Engineer: The target is a monooxygenase from Actinomycetota, possibly a single domain of it: MTDRHVKMVGPVVRGMDADLAEAVIEAVEIDNPGAQVHVDDRGGYIRVSVPQRCRLTQTSLEEALGRPFPLAQLEPSLSAFAGRMNLTDDEIVWYLDRED

The starting binder is a nanobody: QVQLVESGGGLVQPGGSLRLSCVDSRSLIGLSILNWYRQAPGKERELVAALLSAGSTVYADSVKGRFTISRDNAKNTVYLQMRDLKPEDTAVYYCNLDELFTTEPGPWGQGTQVTVSS

Structure prediction before any mutation:
Amino acid sequence: MTDRHVKMVGPVVRGMDADLAEAVIEAVEIDNPGAQVHVDDRGGYIRVSVPQRCRLTQTSLEEALGRPFPLAQLEPSLSAFAGRMNLTDDEIVWYLDRED
Amino acid sequence: QVQLVESGGGLVQPGGSLRLSCVDSRSLIGLSILNWYRQAPGKERELVAALLSAGSTVYADSVKGRFTISRDNAKNTVYLQMRDLKPEDTAVYYCNLDELFTTEPGPWGQGTQVTVSS
């Protein structure tokens, strides 16, 4: 009940291998401390959702993956789930598309 | 209470075409990732197609190039256009909405049977 009223944002992960997908999930958990991170596997994509604002950094992704991985290489495998996405060299942020 | 109604299934010969429809009485298709699943006898339910909120699509490898998911927001309807049908496509097909801004999946409808046999 309670989470129906809280807007969720974050990546939809598709078309990537299991190691990269798990690294994305771990990095989101690290980069959003104190937030409730939801991971839902829909059989062809995985929803990773955080209330209001979701951050994913290159540092955390590379640490979870165990090798260098530029964030730009993720972009073909990610879609904004809800709201907007801002990608820089060192982080991706998903956020609400309005100041609500 | 019924929230999604699938239709358009039937018996078809191999190589044939069908278009499945799913009407959402709650008018949530514009607020959801739109999914078609199928379940064949003796198999687990599998995702067949998804239309993501940004407009990109996901298809199971077995249906790529043959199936197309789409929507008509004015009619609260999700479609699955199936072409070049094969006996292995025989299954009950279900639509399901993965509502944005929440993690709870919607309920499942009754589904629509697709049977491909010569």

Where do they meet?

Analyst: Numbering runs sequentially along each chain, not by an antibody scheme. Binder I33, N35, L47 and A50 gather around target Y45. In CDR3, D98 forms salt bridges with target R42 and R47, while CDR2 hydrogen-bonds to target S79 and F81. These structures, like every change in binding, are predictions rather than measurements.

Engineer: Binder E104, in CDR3, has no stable contact with the target. Give me a call on E104D: keep, cut, or indifferent?

Analyst: Indifferent; predicted binding is flat. Aspartate finds no partner either, and binder S56 loses its hydrogen bond to target S79 at no apparent cost. The starting design remains the current lead.

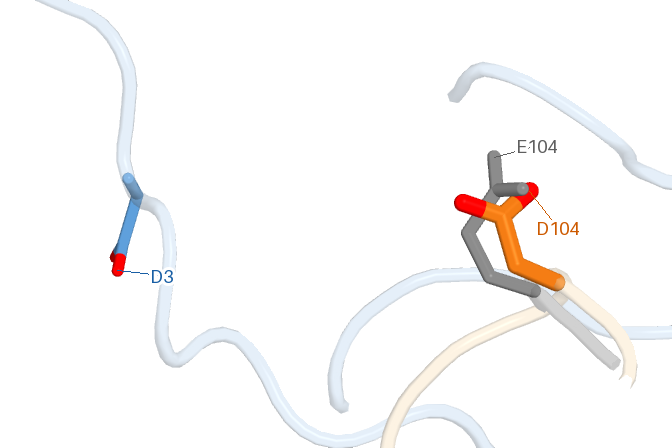
Binder mutation E104D near target D3, with the old side chain gray, the new one orange and the target blue. Throughout, dashed lines are the polar contacts of just the one model drawn; the discussion ignores those that don't recur across predictions.

Engineer: Binder T102 hydrogen-bonds through its backbone to target R47. Would T102S bind more weakly than the current lead, or more strongly?

Analyst: Probably neither; they are predicted to be roughly equal, so threonine stays. Serine makes the same backbone bond, suggesting that the methyl group matters little.

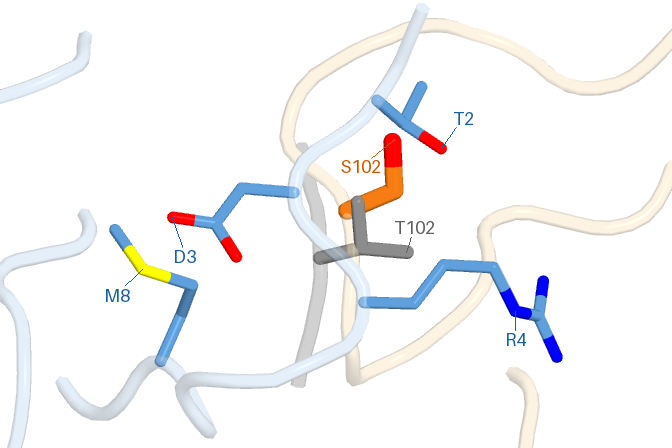
Binder T102S with target T2, D3, R4 and M8.

Engineer: Binder A54, in CDR2, has no lasting target contact. Is the A54D design worse at binding than the current lead?

Analyst: No, it is predicted to be better, and becomes the current lead. Aspartate hydrogen-bonds to target S79, which a methyl side chain cannot do. That may outweigh the losses: the hydrogen bonds from binder S53 and S56 to target F81 and S79, and the packing of binder D98 against target R42.

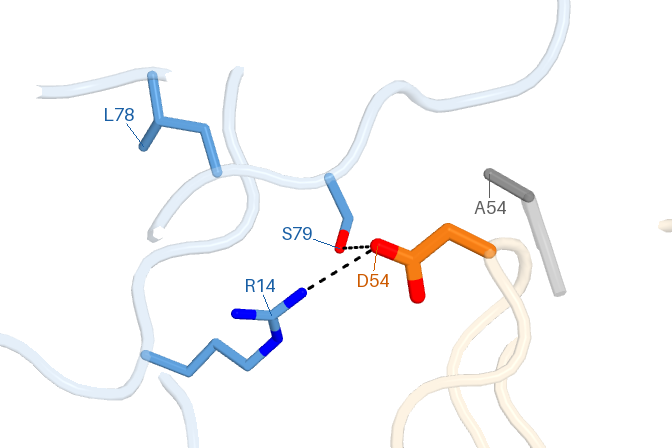
Binder A54D with target R14, L78 and S79.

Engineer: Binder F101, in CDR3, rests against target K7. Assess whether F101L damages binding.

Analyst: It doesn't; modelled binding improves, and the mutation is carried forward. Leucine touches target K7 and A82 and makes a backbone-to-backbone hydrogen bond with target M8. Binder Y37 and D98 also regain contacts with target R42. A smaller, more flexible side chain may let the loop settle against the target strand.

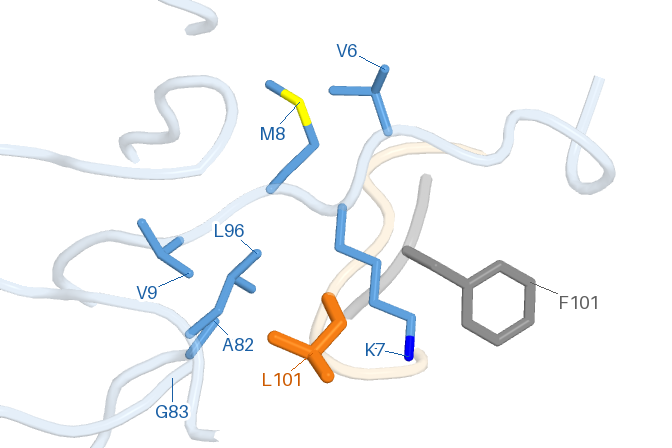
Binder F101L with target residues including K7, M8 and A82.

Engineer: Back to binder T102 and its backbone bond to target R47. Rank T102W against the current lead: which binds more strongly?

Analyst: The current lead, by a wide predicted margin. Tryptophan keeps that bond and lies along target R4, H5, V6 and K7, while binder D98 shifts its packing from target R42 to Y45. These contacts don't explain so large a drop. Since serine is tolerated, the bulky ring may strain the loop.

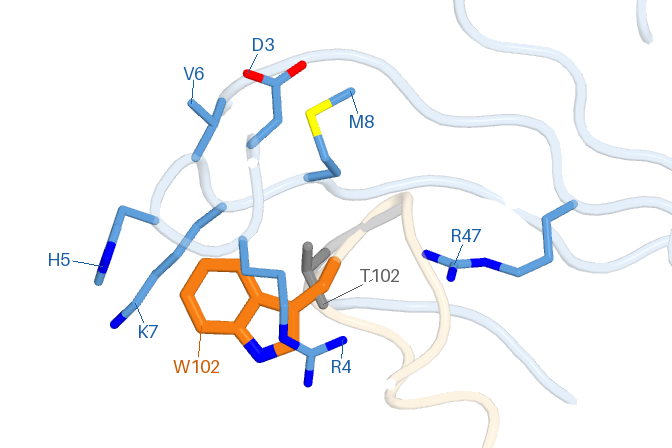
Binder T102W with target D3 through M8 and R47.

Engineer: Binder L100, in CDR3, sits against target A82. Is L100V a keep, a cut, or indifferent?

Analyst: Cut; predicted binding worsens sharply. Valine still touches target A82 and adds a backbone bond with target M8, but contacts shift elsewhere. Binder I33 and S53 gain contacts, binder L52 trades target A80 for V12, and binder Y37 and L101 lose hold of target R42 and K7, respectively. Valine is shorter and branches next to the backbone, which may seat the nanobody less favorably.

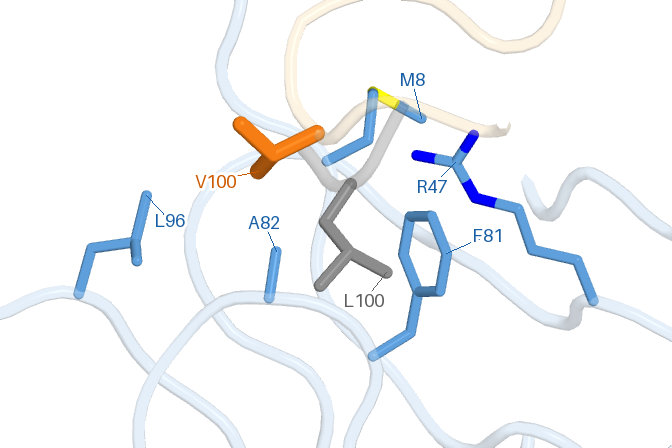
Binder L100V with target M8, R47, F81, A82 and L96.

Engineer: Binder L52, in CDR2, leans on target R14 and A80. Would L52E bind more weakly than the current lead, or more strongly?

Analyst: Far more weakly, the prediction says, so leucine stays. The complex is too uncertain to read new contacts from. Glutamate might seem a natural partner for arginine, but this spot may need nonpolar packing, and burying a charge is costly.

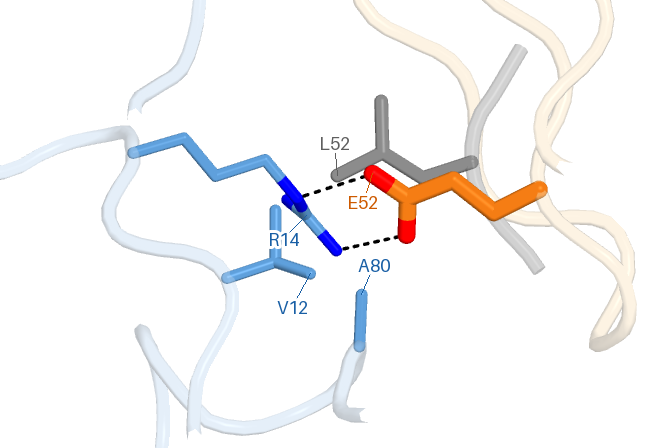
Binder L52E with target V12, R14 and A80.

Engineer: Next door, binder S53 only grazes target A80 and F81. Is S53N worse at binding than the current lead?

Analyst: No, it is computed to be better, and this design takes over as the current lead. Asparagine hydrogen-bonds to the backbone of target F81. Its longer side chain probably spans a gap that serine bridges only unreliably.

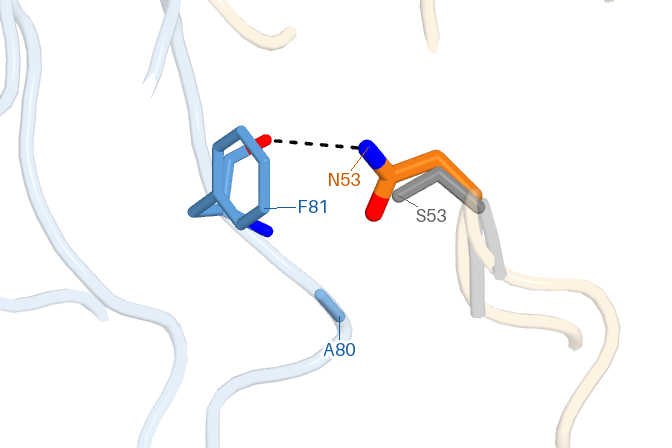
Binder S53N with target A80 and F81.

Engineer: Binder L101 now touches target K7, A82 and D100, and bonds to the backbone of target M8. Assess whether L101I damages binding.

Analyst: It does; predicted binding suffers, so leucine is retained. Isoleucine preserves the backbone bond but loses the packing. With phenylalanine also trailing leucine, shape seems to count here beyond hydrophobicity alone.

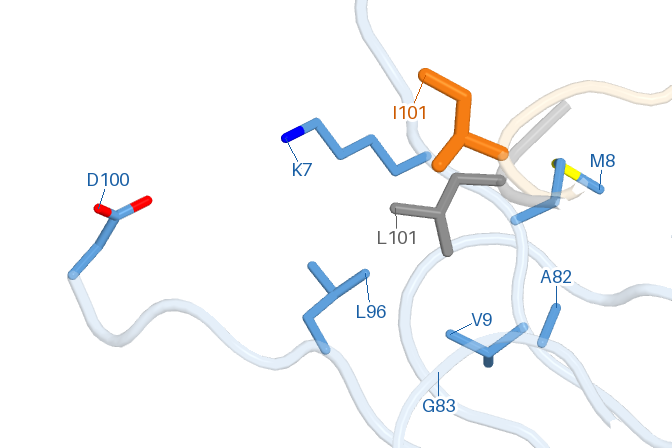
Binder L101I with target residues including K7, M8, A82 and D100.

Engineer: Binder T103, in CDR3, contacts target M8, and its backbone hydrogen-bonds to target R42. Which binds more strongly, T103I or the current lead?

Analyst: Neither; they look equivalent in the predictions, and threonine stays. Isoleucine lies against target M8 and H38 but lacks the bond to R42, possibly an even trade.

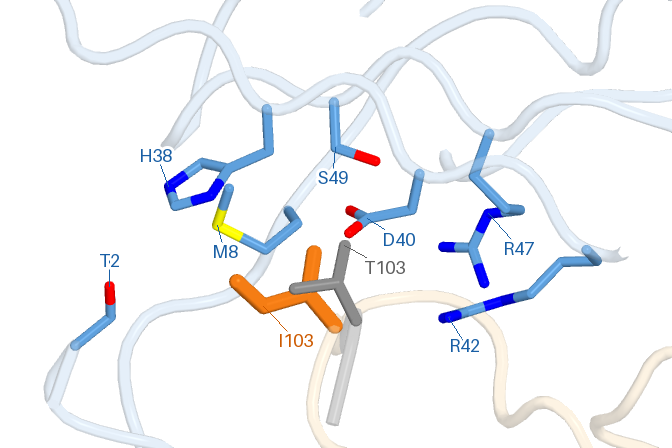
Binder T103I with target residues including M8, H38 and R42.

Engineer: Binder T57, in CDR2, makes no persistent target contact. What is your call on T57A?

Analyst: Indifferent; computed binding is flat, and the mutation is left out. Binder L52 picks up a contact with target Y45, but alanine itself engages nothing, which is probably why so little changes.

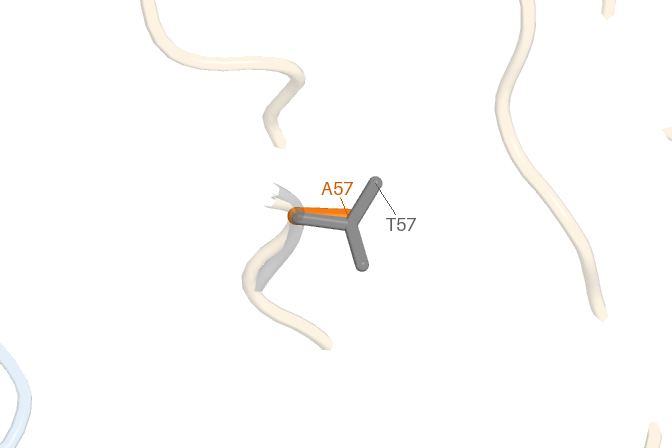
Binder T57A, with no target residue close enough to draw.

Engineer: Binder E104 still has no regular partner on the target. Would E104H weaken binding or strengthen it?

Analyst: Probably neither; expect roughly equal binding, so the current lead stands. Histidine reaches target R4, but that contact appears to add little.

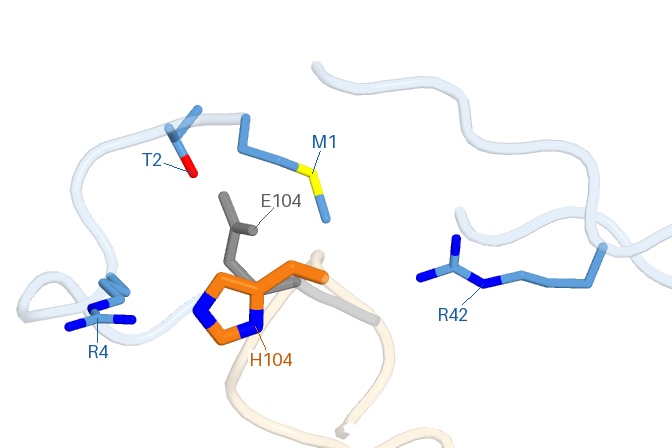
Binder E104H with target M1, T2, R4 and R42.

Engineer: At that same unengaged glutamate, is E104T worse at binding than the current lead?

Analyst: No, it is predicted to be equivalent, and is not adopted. Threonine forms no stable contact either, so the negative charge seems dispensable.

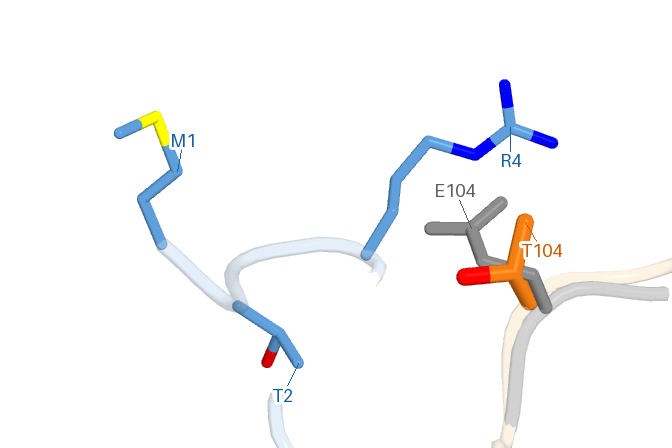
Binder E104T with target M1, T2 and R4.

Engineer: Return to binder T103, which touches target M8 and bonds to target R42. Does T103S damage binding?

Analyst: It doesn't; modelled binding is stable, and the current lead is unchanged. Like isoleucine, serine contacts target M8 and H38 without the R42 bond. The position apparently accepts both small polar and larger nonpolar side chains.

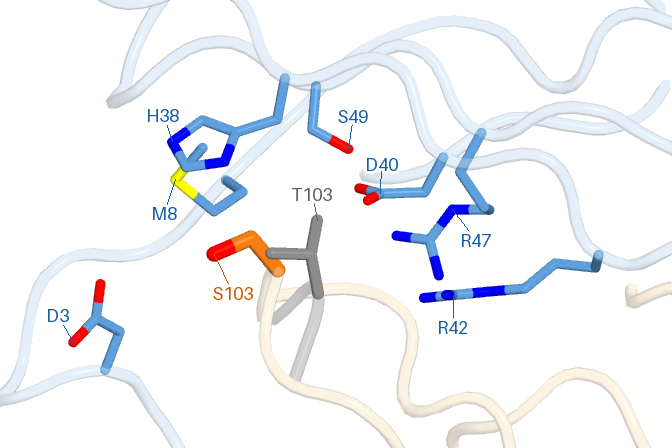
Binder T103S with target residues including M8, H38 and R42.

Engineer: Rank E104Y against the current lead, whose glutamate holds nothing on the target. Which binds more strongly?

Analyst: Neither; their predicted binding is alike, so glutamate stays. Even a large aromatic ring finds no lasting contact, suggesting that this position lies outside the working interface.

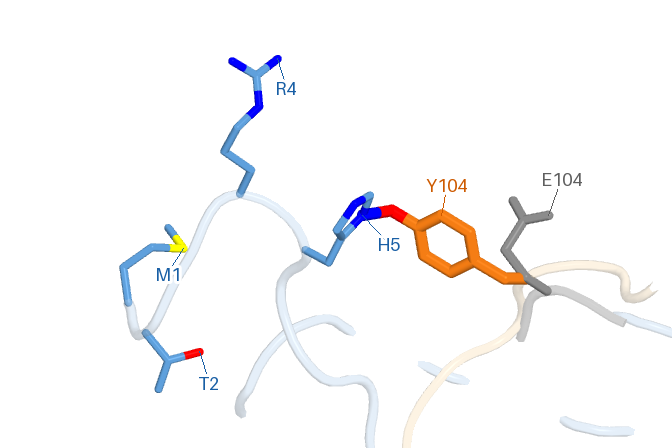
Binder E104Y with target M1, T2, R4 and H5.

Engineer: Binder D54 now forms a salt bridge with target R14, hydrogen-bonds to target S79, and nestles against S79 and A80. Give me a call on the reversal, D54A.

Analyst: Cut; predicted binding worsens. Alanine retains only the packing against target S79. Losing the salt bridge and hydrogen bond is the likely cause, in line with the earlier gain from aspartate.

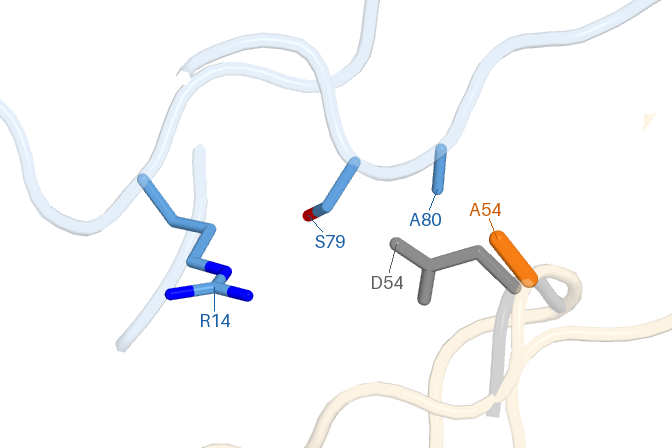
Binder D54A with target R14, S79 and A80.

Engineer: Which design comes out best overall?

Analyst: The one carrying S53N, A54D and F101L. It is predicted to bind far better than the start, and its interface is modelled with confidence. Its sequence is: QVQLVESGGGLVQPGGSLRLSCVDSRSLIGLSILNWYRQAPGKERELVAALLNDGSTVYADSVKGRFTISRDNAKNTVYLQMRDLKPEDTAVYYCNLDELLTTEPGPWGQGTQVTVSS

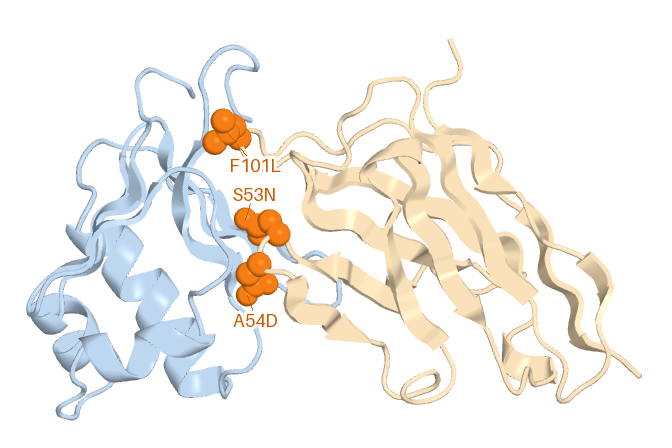
The final complex, with the target pale blue, the binder pale orange and the side chains changed by S53N, A54D and F101L as orange spheres.

Engineer: So what does this target want from a binder?

Analyst: The predicted interface rests on binder I33, N35, L47 and A50 around target Y45, and on the acidic binder D98 paired with target R42 and R47. None of these is mutated here, so their importance is inferred from contacts alone.

In the binder's CDR2, the predictions favor a nonpolar leucine at 52, an asparagine at 53 that reaches the backbone of target F81, and an aspartate at 54 facing target R14 and S79. In CDR3, they favor leucines at 100 and 101, beside target A82 and the strand carrying K7 and M8, and a small residue at 102, whose backbone bonds to target R47. Binder positions 57, 103 and 104 tolerate the substitutions tried without gaining from them.

The predictions argue against glutamate at binder position 52, alanine at 54, valine at 100, isoleucine or phenylalanine at 101, and tryptophan at 102. They favor side chains whose shape and polarity fit the spot, and extra contacts alone are no assurance of that fit.